Scientist: The target is a receptor L-domain protein from Emiliania huxleyi: MQVRGNTNLASLAMPNLSDLYGYIDVHNNAKLASLTMNNLFLVDGGIISVLDNPNLASLTMPSLGGGSWWNIIVDPKPATCNVGLYTC

The starting design is a 92-residue minibinder: MEKIVLKIEEIDLKSLTEEKIFDLAEKAIVEMLKKKGIKVENPRKNLRLREIFSDDDYYLIQGKLSIPYEGREKTIPANFIIEKNKVRIYYN

Computed backbone of the complex, before any changes:
Amino acid sequence: MQVRGNTNLASLAMPNLSDLYGYIDVHNNAKLASLTMNNLFLVDGGIISVLDNPNLASLTMPSLGGGSWWNIIVDPKPATCNVGLYTC
Amino acid sequence: MEKIVLKIEEIDLKSLTEEKIFDLAEKAIVEMLKKKGIKVENPRKNLRLREIFSDDDYYLIQGKLSIPYEGREKTIPANFIIEKNKVRIYYN
């Protein structure tokens, strides 16, 4: 899944997504302030990359529990960062 | 999560070869090892890379470095972003 280069996207929520087979790349979204995937539990075979979203204030993936702990990158780190069992 | 950013001379991501990817990743690994205070000869030999995503703007690569440590093996995971003018390495 890729969400990239959106100049006007202010928020993104995928409340019903629980299992992801692949990767998540949320990259270079200039006005993105809030990213929420409250039920996301499993990311199989990849990486979660939340990179270069300069106005991101809140990242919430509170149910993340499946997978390898080294498979997440968040940079820059938002003030509110809850990625479940992982570390921002 | 720790980060190092290496500025590089501009590269053409469309023509990036596997050999060049390993060359760039090794340069970043050397800087990571310096920060961790670890000396390893020829880290490239024990560096394994998996390309996750690539396009005209960047490569996203997962890596694992295996190092010998007094008769045992220790694995250091690291992730790389390769862009036309920089390499970023993320590690713990």

Where do they meet?

Colleague: The binder's strands lie across target strands and loops. The target offers hydrophobic side chains in Tyr23, Ile47, Leu51, Trp69, Trp70 and Ile73, flanked by charged Arg4, Asp25, Asp52 and Asp75. All structures and binding outcomes here are computed, not measured.

Scientist: Would I81L help or hurt the interaction?

Colleague: Neither, really, by prediction, so it isn't kept. Leucine on the binder's fourth strand preserves isoleucine's packing against target Leu51 and also reaches His27. Either hydrophobic shape seems to fit.

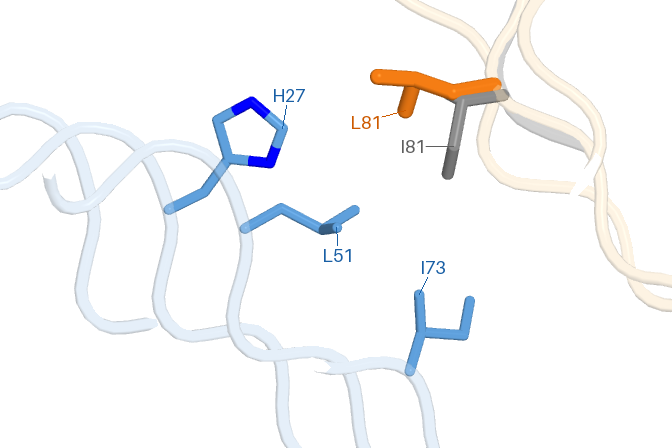
I81L near target His27, Leu51 and Ile73, with the old side chain gray, the new one orange and target residues blue. Each close-up shows one of several predicted models, with close polar atoms joined by dashes; a bond that most other predictions lack is treated as absent in the text.

Scientist: Does R50F+D57N cost us anything?

Colleague: Yes, predicted binding drops. Binder Arg50 loses its hydrogen bond to target Gly45's backbone, and Asp57 its salt bridge to target Arg4. Neither replacement finds a steady partner, and either could be responsible.

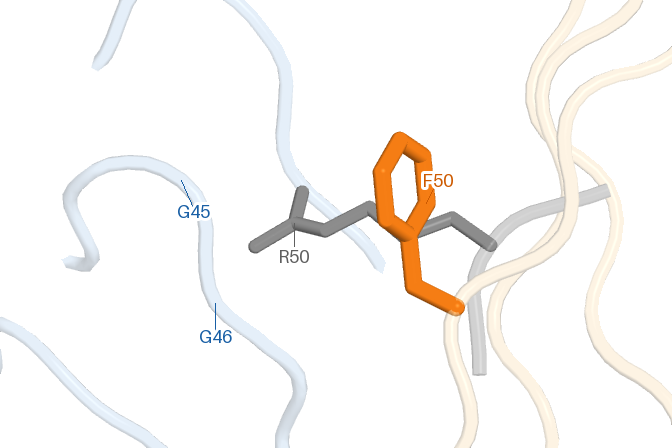
R50F near target Gly45 and Gly46.

Scientist: Does I52L+Y90K strengthen the binder's hold?

Colleague: No, predicted binding gets much weaker, with no reliable pose. Binder Ile52 originally packs against target Tyr23 and Ile47, and Tyr90 against Ile73 and Asp75. Lysine might pair with that aspartate but probably replaces the ring's packing poorly, though I52L may contribute.

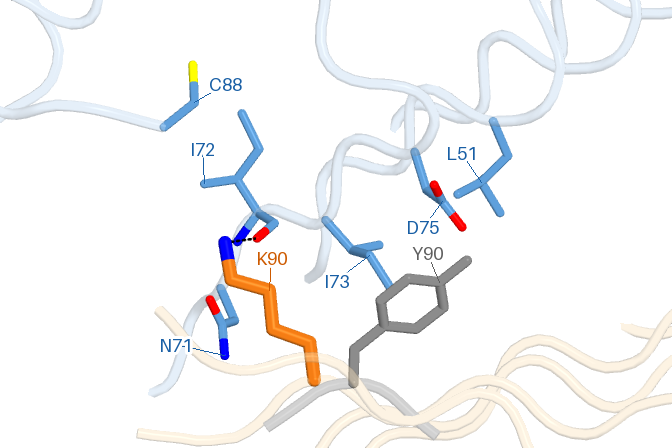
Y90K near target Ile73 and Asp75.

Scientist: What's your best estimate for F53M?

Colleague: It strengthens binding, by this estimate, giving the best design so far. On the second strand, methionine keeps phenylalanine's contact with target Tyr23 but leaves Gln2, which now hydrogen-bonds to binder Asp55. A flexible side chain may let its neighbours settle better.

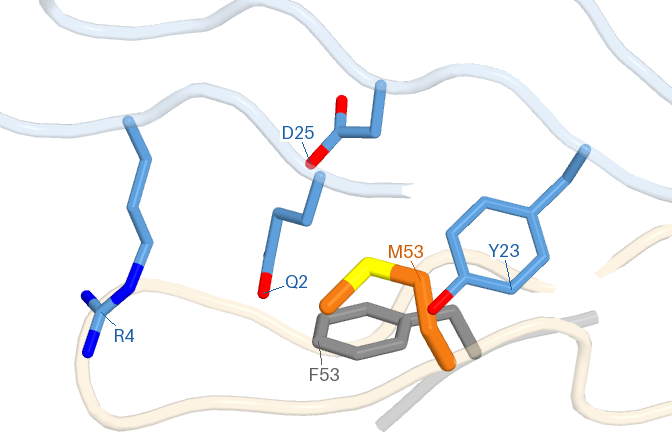
F53M near target Gln2, Arg4, Tyr23 and Asp25.

Scientist: Would adding L60E help or hurt?

Colleague: Hurt badly, the prediction says. Leu60, on the binder's third strand, covers target Ile47. Glutamate gives that up, hydrogen-bonds to Ser49 and puts negative charge near Asp25. One hydrogen bond probably cannot repay both lost packing and repulsion.

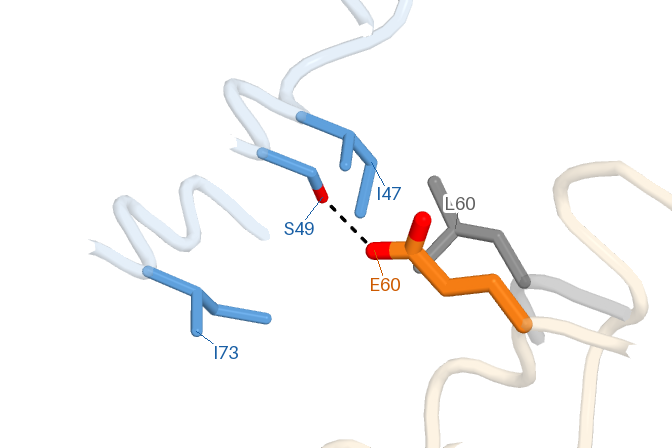
L60E near target Ile47, Ser49 and Ile73.

Scientist: Does D55T+Y58S cost us any binding?

Colleague: No, predicted binding holds, though the pair isn't kept. Threonine only grazes target Gln2 and Arg4, losing aspartate's salt bridge, and serine abandons tyrosine's contacts with target Asp25, His27 and Leu51. Relieving repulsion from Asp25 may compensate, as may a new backbone hydrogen bond between binder Met1 and target Cys88.

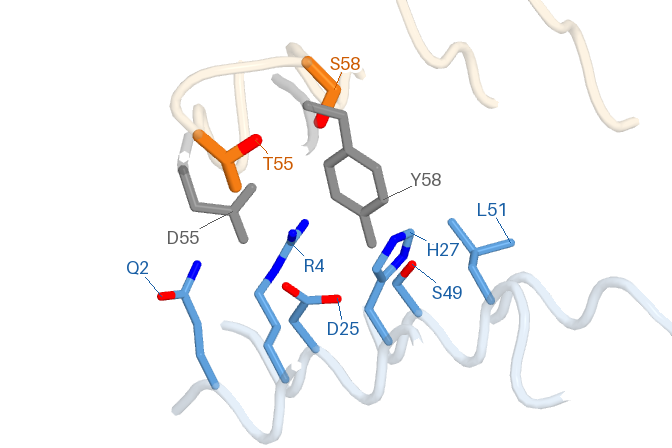
D55T+Y58S near target Gln2, Arg4, Asp25, His27 and Leu51.

Scientist: Does R48Q+Y90F strengthen the hold?

Colleague: Yes, in the prediction, and this becomes the best design so far. Binder Gln48 brushes target Trp69, where arginine had no steady contact. Phe90 still packs against target Ile73 and Asp75, without tyrosine's hydrogen bond, suggesting the ring matters more than the hydroxyl. Binder Met1 also gains packing on target Ile72 and Cys88, and binder Arg50 on Trp69. Neither edit can take sole credit.

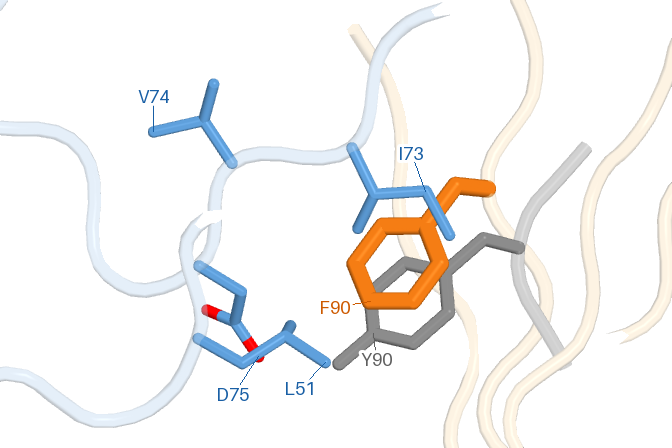
Y90F near target Leu51, Ile73 and Asp75.

Scientist: How do you estimate N79F+F90Y affects binding?

Colleague: It weakens it greatly, by this estimate. Binder Tyr90 regains its hydrogen bond to target Asp75, but Phe79, on the fourth strand, cannot make asparagine's bond to target Trp70's backbone. The pose shifts, and the recent packing by binder Met1 and Arg50 disappears. I suspect Phe79, since earlier designs accommodate Tyr90.

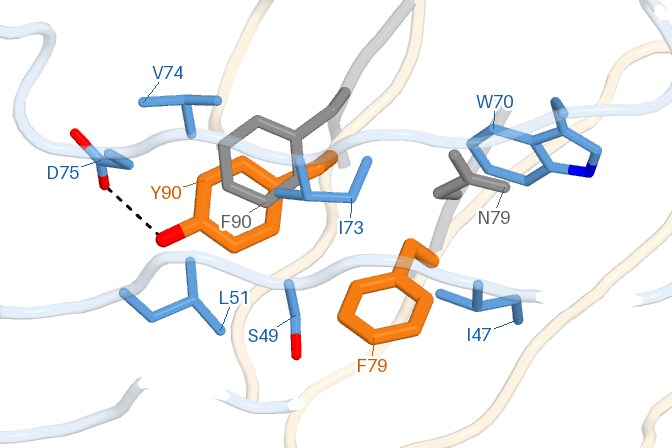
N79F+F90Y near target Ile47, Trp70, Ile73 and Asp75.

Scientist: Would K36E+M53V help or hurt?

Colleague: Hurt considerably, as modelled. Binder position 36, in a helix, has no steady target contact either way. Valine keeps target Tyr23 but loses Gln2, as does binder Asp55. Valine may be too short, though the helix's charge reversal could also matter.

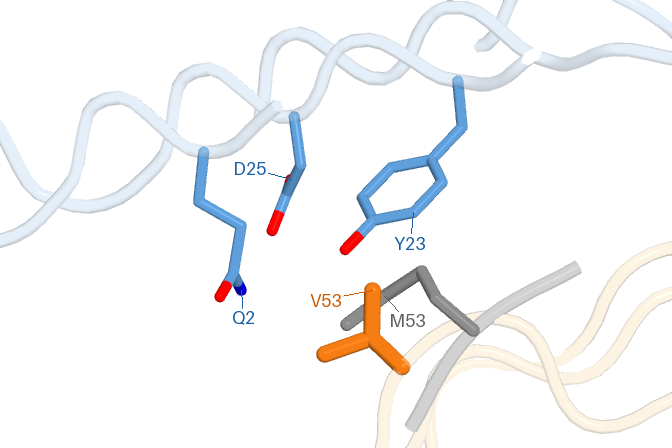
M53V near target Gln2, Tyr23 and Asp25.

Scientist: Does K64P cost us anything?

Colleague: Yes, a great deal of predicted binding. Binder Lys64 hydrogen-bonds to target Ser68 and lies against Trp69; proline does neither. Lacking a backbone NH, it may also distort the third strand, which could explain why binder Met1 and Arg50 lose packing too.

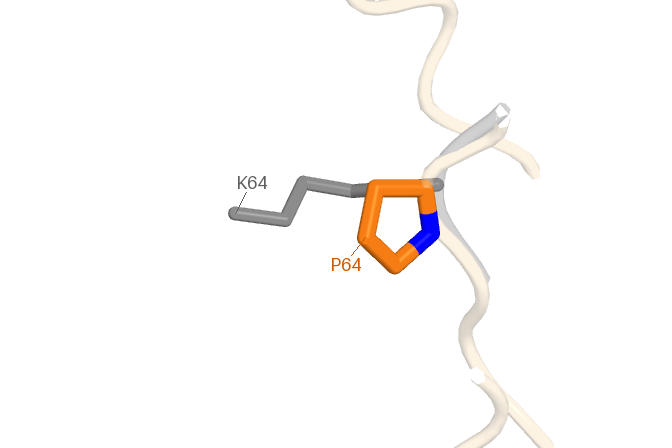
K64P, with the old binder laid onto the new pose and no target residue close enough to draw.

Scientist: Does K3R+N79M strengthen the hold?

Colleague: No, predicted binding gets weaker. Binder Arg3 preserves lysine's salt bridge to target Asp75. Met79 reaches target Trp69 but loses Ile47 and the bond to Trp70's backbone, making it the likelier cause.

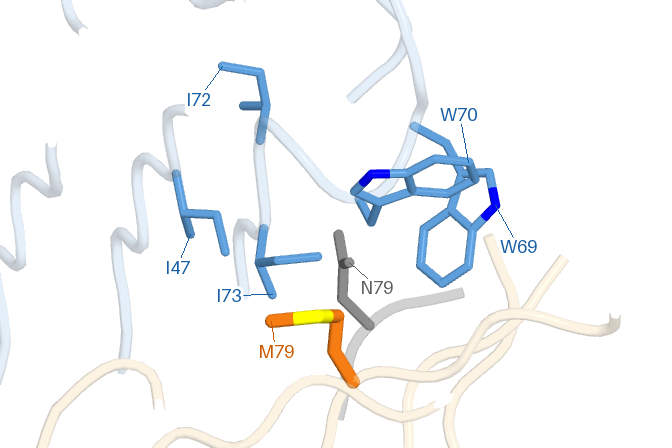
N79M near target Ile47, Trp69, Trp70 and Ile73.

Scientist: Your estimate for G63F+F90S?

Colleague: Far weaker binding, by this estimate, and no trustworthy pose. Binder Gly63 only skims target Trp69, and a bulky ring there might disturb the third strand. Serine removes the binder's ring from target Ile73 and Asp75. Either could be enough.

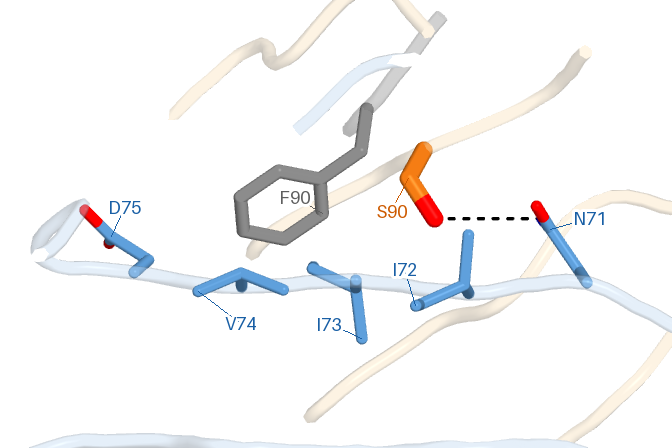
F90S near target Ile73, Val74 and Asp75.

Scientist: Would L6R+F22L help or hurt?

Colleague: Help, the prediction says, making this the best design so far. Neither binder position, on the first strand and the helix respectively, steadily touches the target before or after. Binder Asn79 even loses packing on target Trp70. The contacts don't explain the gain.

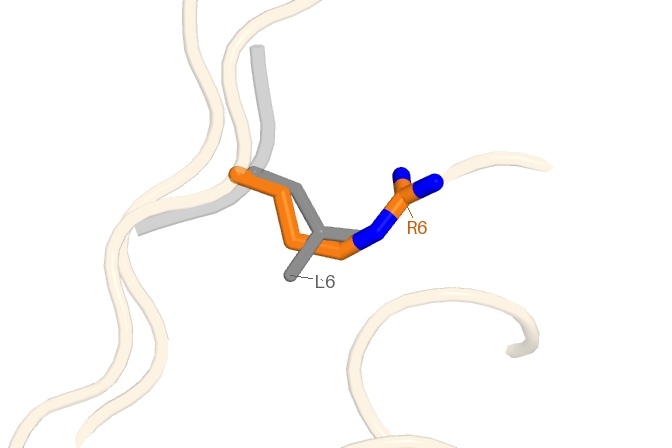
L6R, with no target residue close enough to draw.

Scientist: Does M1S+Q62L cost us any binding?

Colleague: Yes, some is predicted to go. Binder Ser1 still hydrogen-bonds to target Cys88's backbone but loses methionine's packing on Ile72, Ile73 and Cys88. Leu62 packs against target Ile47, Trp69 and Trp70, yet cannot form glutamine's bonds to the Gly46 and Trp70 backbones. Both losses may count.

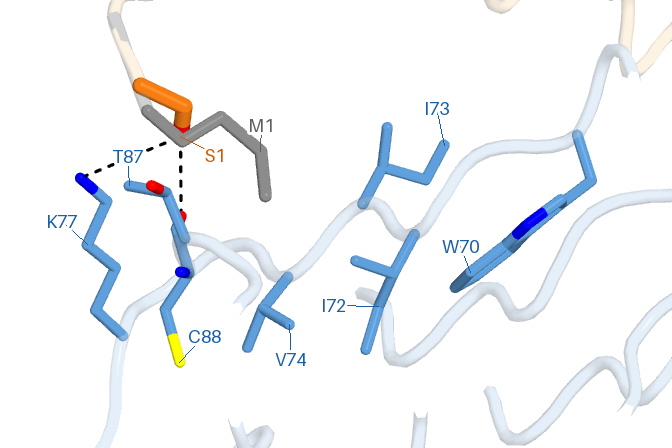
M1S near target Ile72, Ile73, Thr87 and Cys88.

Scientist: Does M1S+M53I strengthen the hold?

Colleague: No, modelled binding gets much weaker. Serine again gives up the hydrophobic contacts around target Ile72. Binder Ile53 touches target Tyr23 and Asp25 just as methionine does, so contacts explain little there. As with valine, branching near the backbone might fit poorly, but neither substitution appears alone.

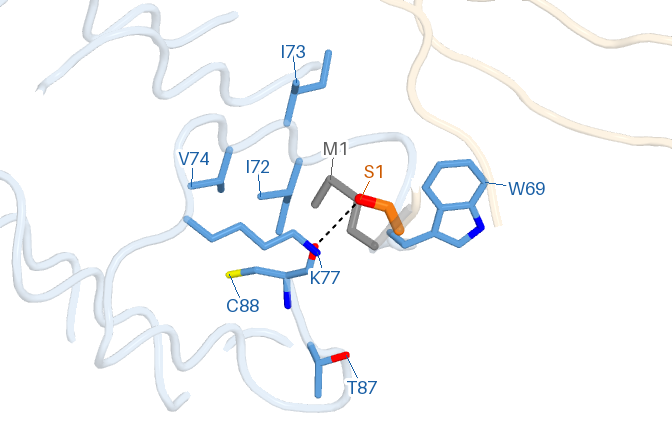
M1S near target Trp69, Ile72, Ile73 and Cys88.

Scientist: What would you estimate for A78V+N79D?

Colleague: A large predicted weakening. Binder position 78 has no steady target contact either way. Asp79 keeps packing on target Ile47 and Ile73 but loses the bond to Trp70's backbone, probably because it lacks asparagine's hydrogen-bond donor. It also brings charge against hydrophobic residues, while Val78 could disturb the binder internally.

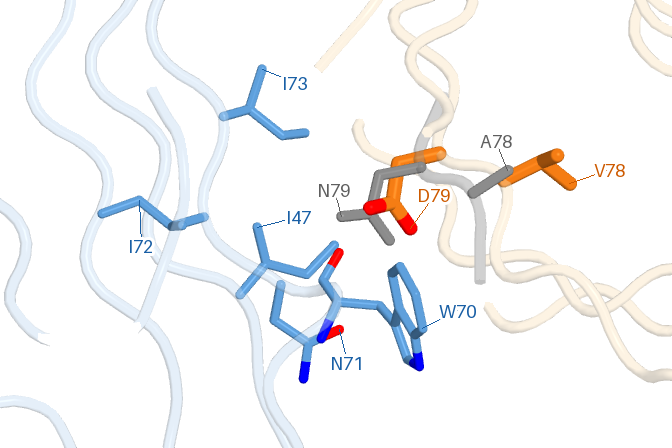
A78V+N79D near target Ile47, Trp70 and Ile73.

Scientist: Would Q62L+N79D help or hurt?

Colleague: Hurt, by prediction. Binder Leu62 keeps its hydrophobic contacts and Asp79 hydrogen-bonds to target Asn71, but the original amides' bonds to the target's Gly46 and Trp70 backbones are gone. Those amides may anchor the loops in a way these replacements cannot.

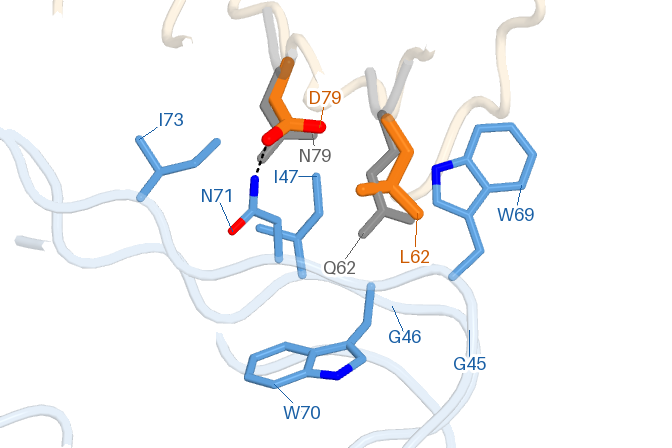
Q62L+N79D near target Gly46, Ile47, Trp70 and Asn71.

Scientist: Does M53D+D57Q cost us anything?

Colleague: Yes, predicted binding falls. Binder Asp53 gains hydrogen bonds to target Gln2 and Tyr23 and a salt bridge to Arg4, but sits near negative Asp25. In the binder's loop, Gln57 loses aspartate's contacts with target Arg4 and His27. Repulsion and those losses may outweigh the new bonds.

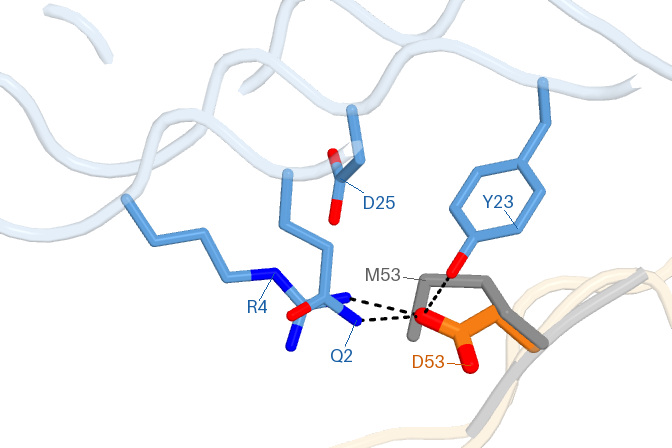
M53D near target Gln2, Arg4, Tyr23 and Asp25.

Scientist: Which design comes out best overall?

Colleague: The one carrying L6R+F22L+R48Q+F53M+Y90F, with a confidently modelled interface and far better predicted binding than the start: MEKIVRKIEEIDLKSLTEEKILDLAEKAIVEMLKKKGIKVENPRKNLQLREIMSDDDYYLIQGKLSIPYEGREKTIPANFIIEKNKVRIFYN

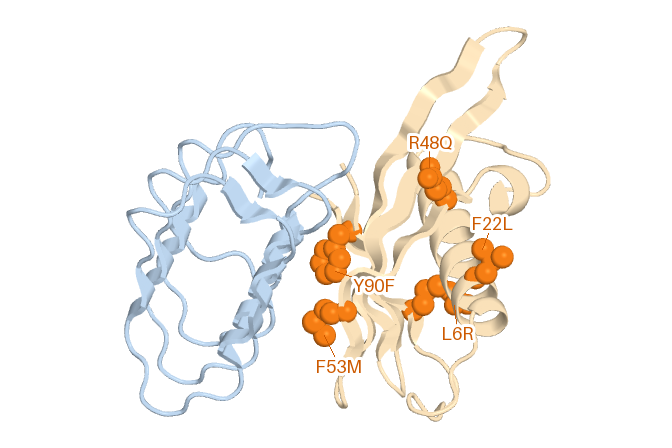
The whole final complex, with the target pale blue, the binder pale orange and side chains that differ from the start as orange spheres.

Scientist: So what does this target want from a binder?

Colleague: The predictions favor hydrophobic cover from the binder: Leu60 and Ile52 on target Ile47, flexible Met53 on Tyr23, a ring at position 90 on Ile73, and Met1 against Ile72 and Cys88. They favor the binder's Gln62 and Asn79 amides for bonding to the target's loop backbone, and Lys64 beside target Ser68 and Trp69. Around these, binder Lys3 and Arg88 pair with target Asp75, and Asp55 and Asp57 with Arg4, though that second patch seems more forgiving. Position 81 accepts isoleucine or leucine.

The clearest things to avoid are glutamate at binder position 60 and proline at 64. On less certain evidence from paired edits, the predictions also disfavor replacing either amide, shortening Met1, removing the ring at 90, or putting valine, isoleucine or aspartate at 53.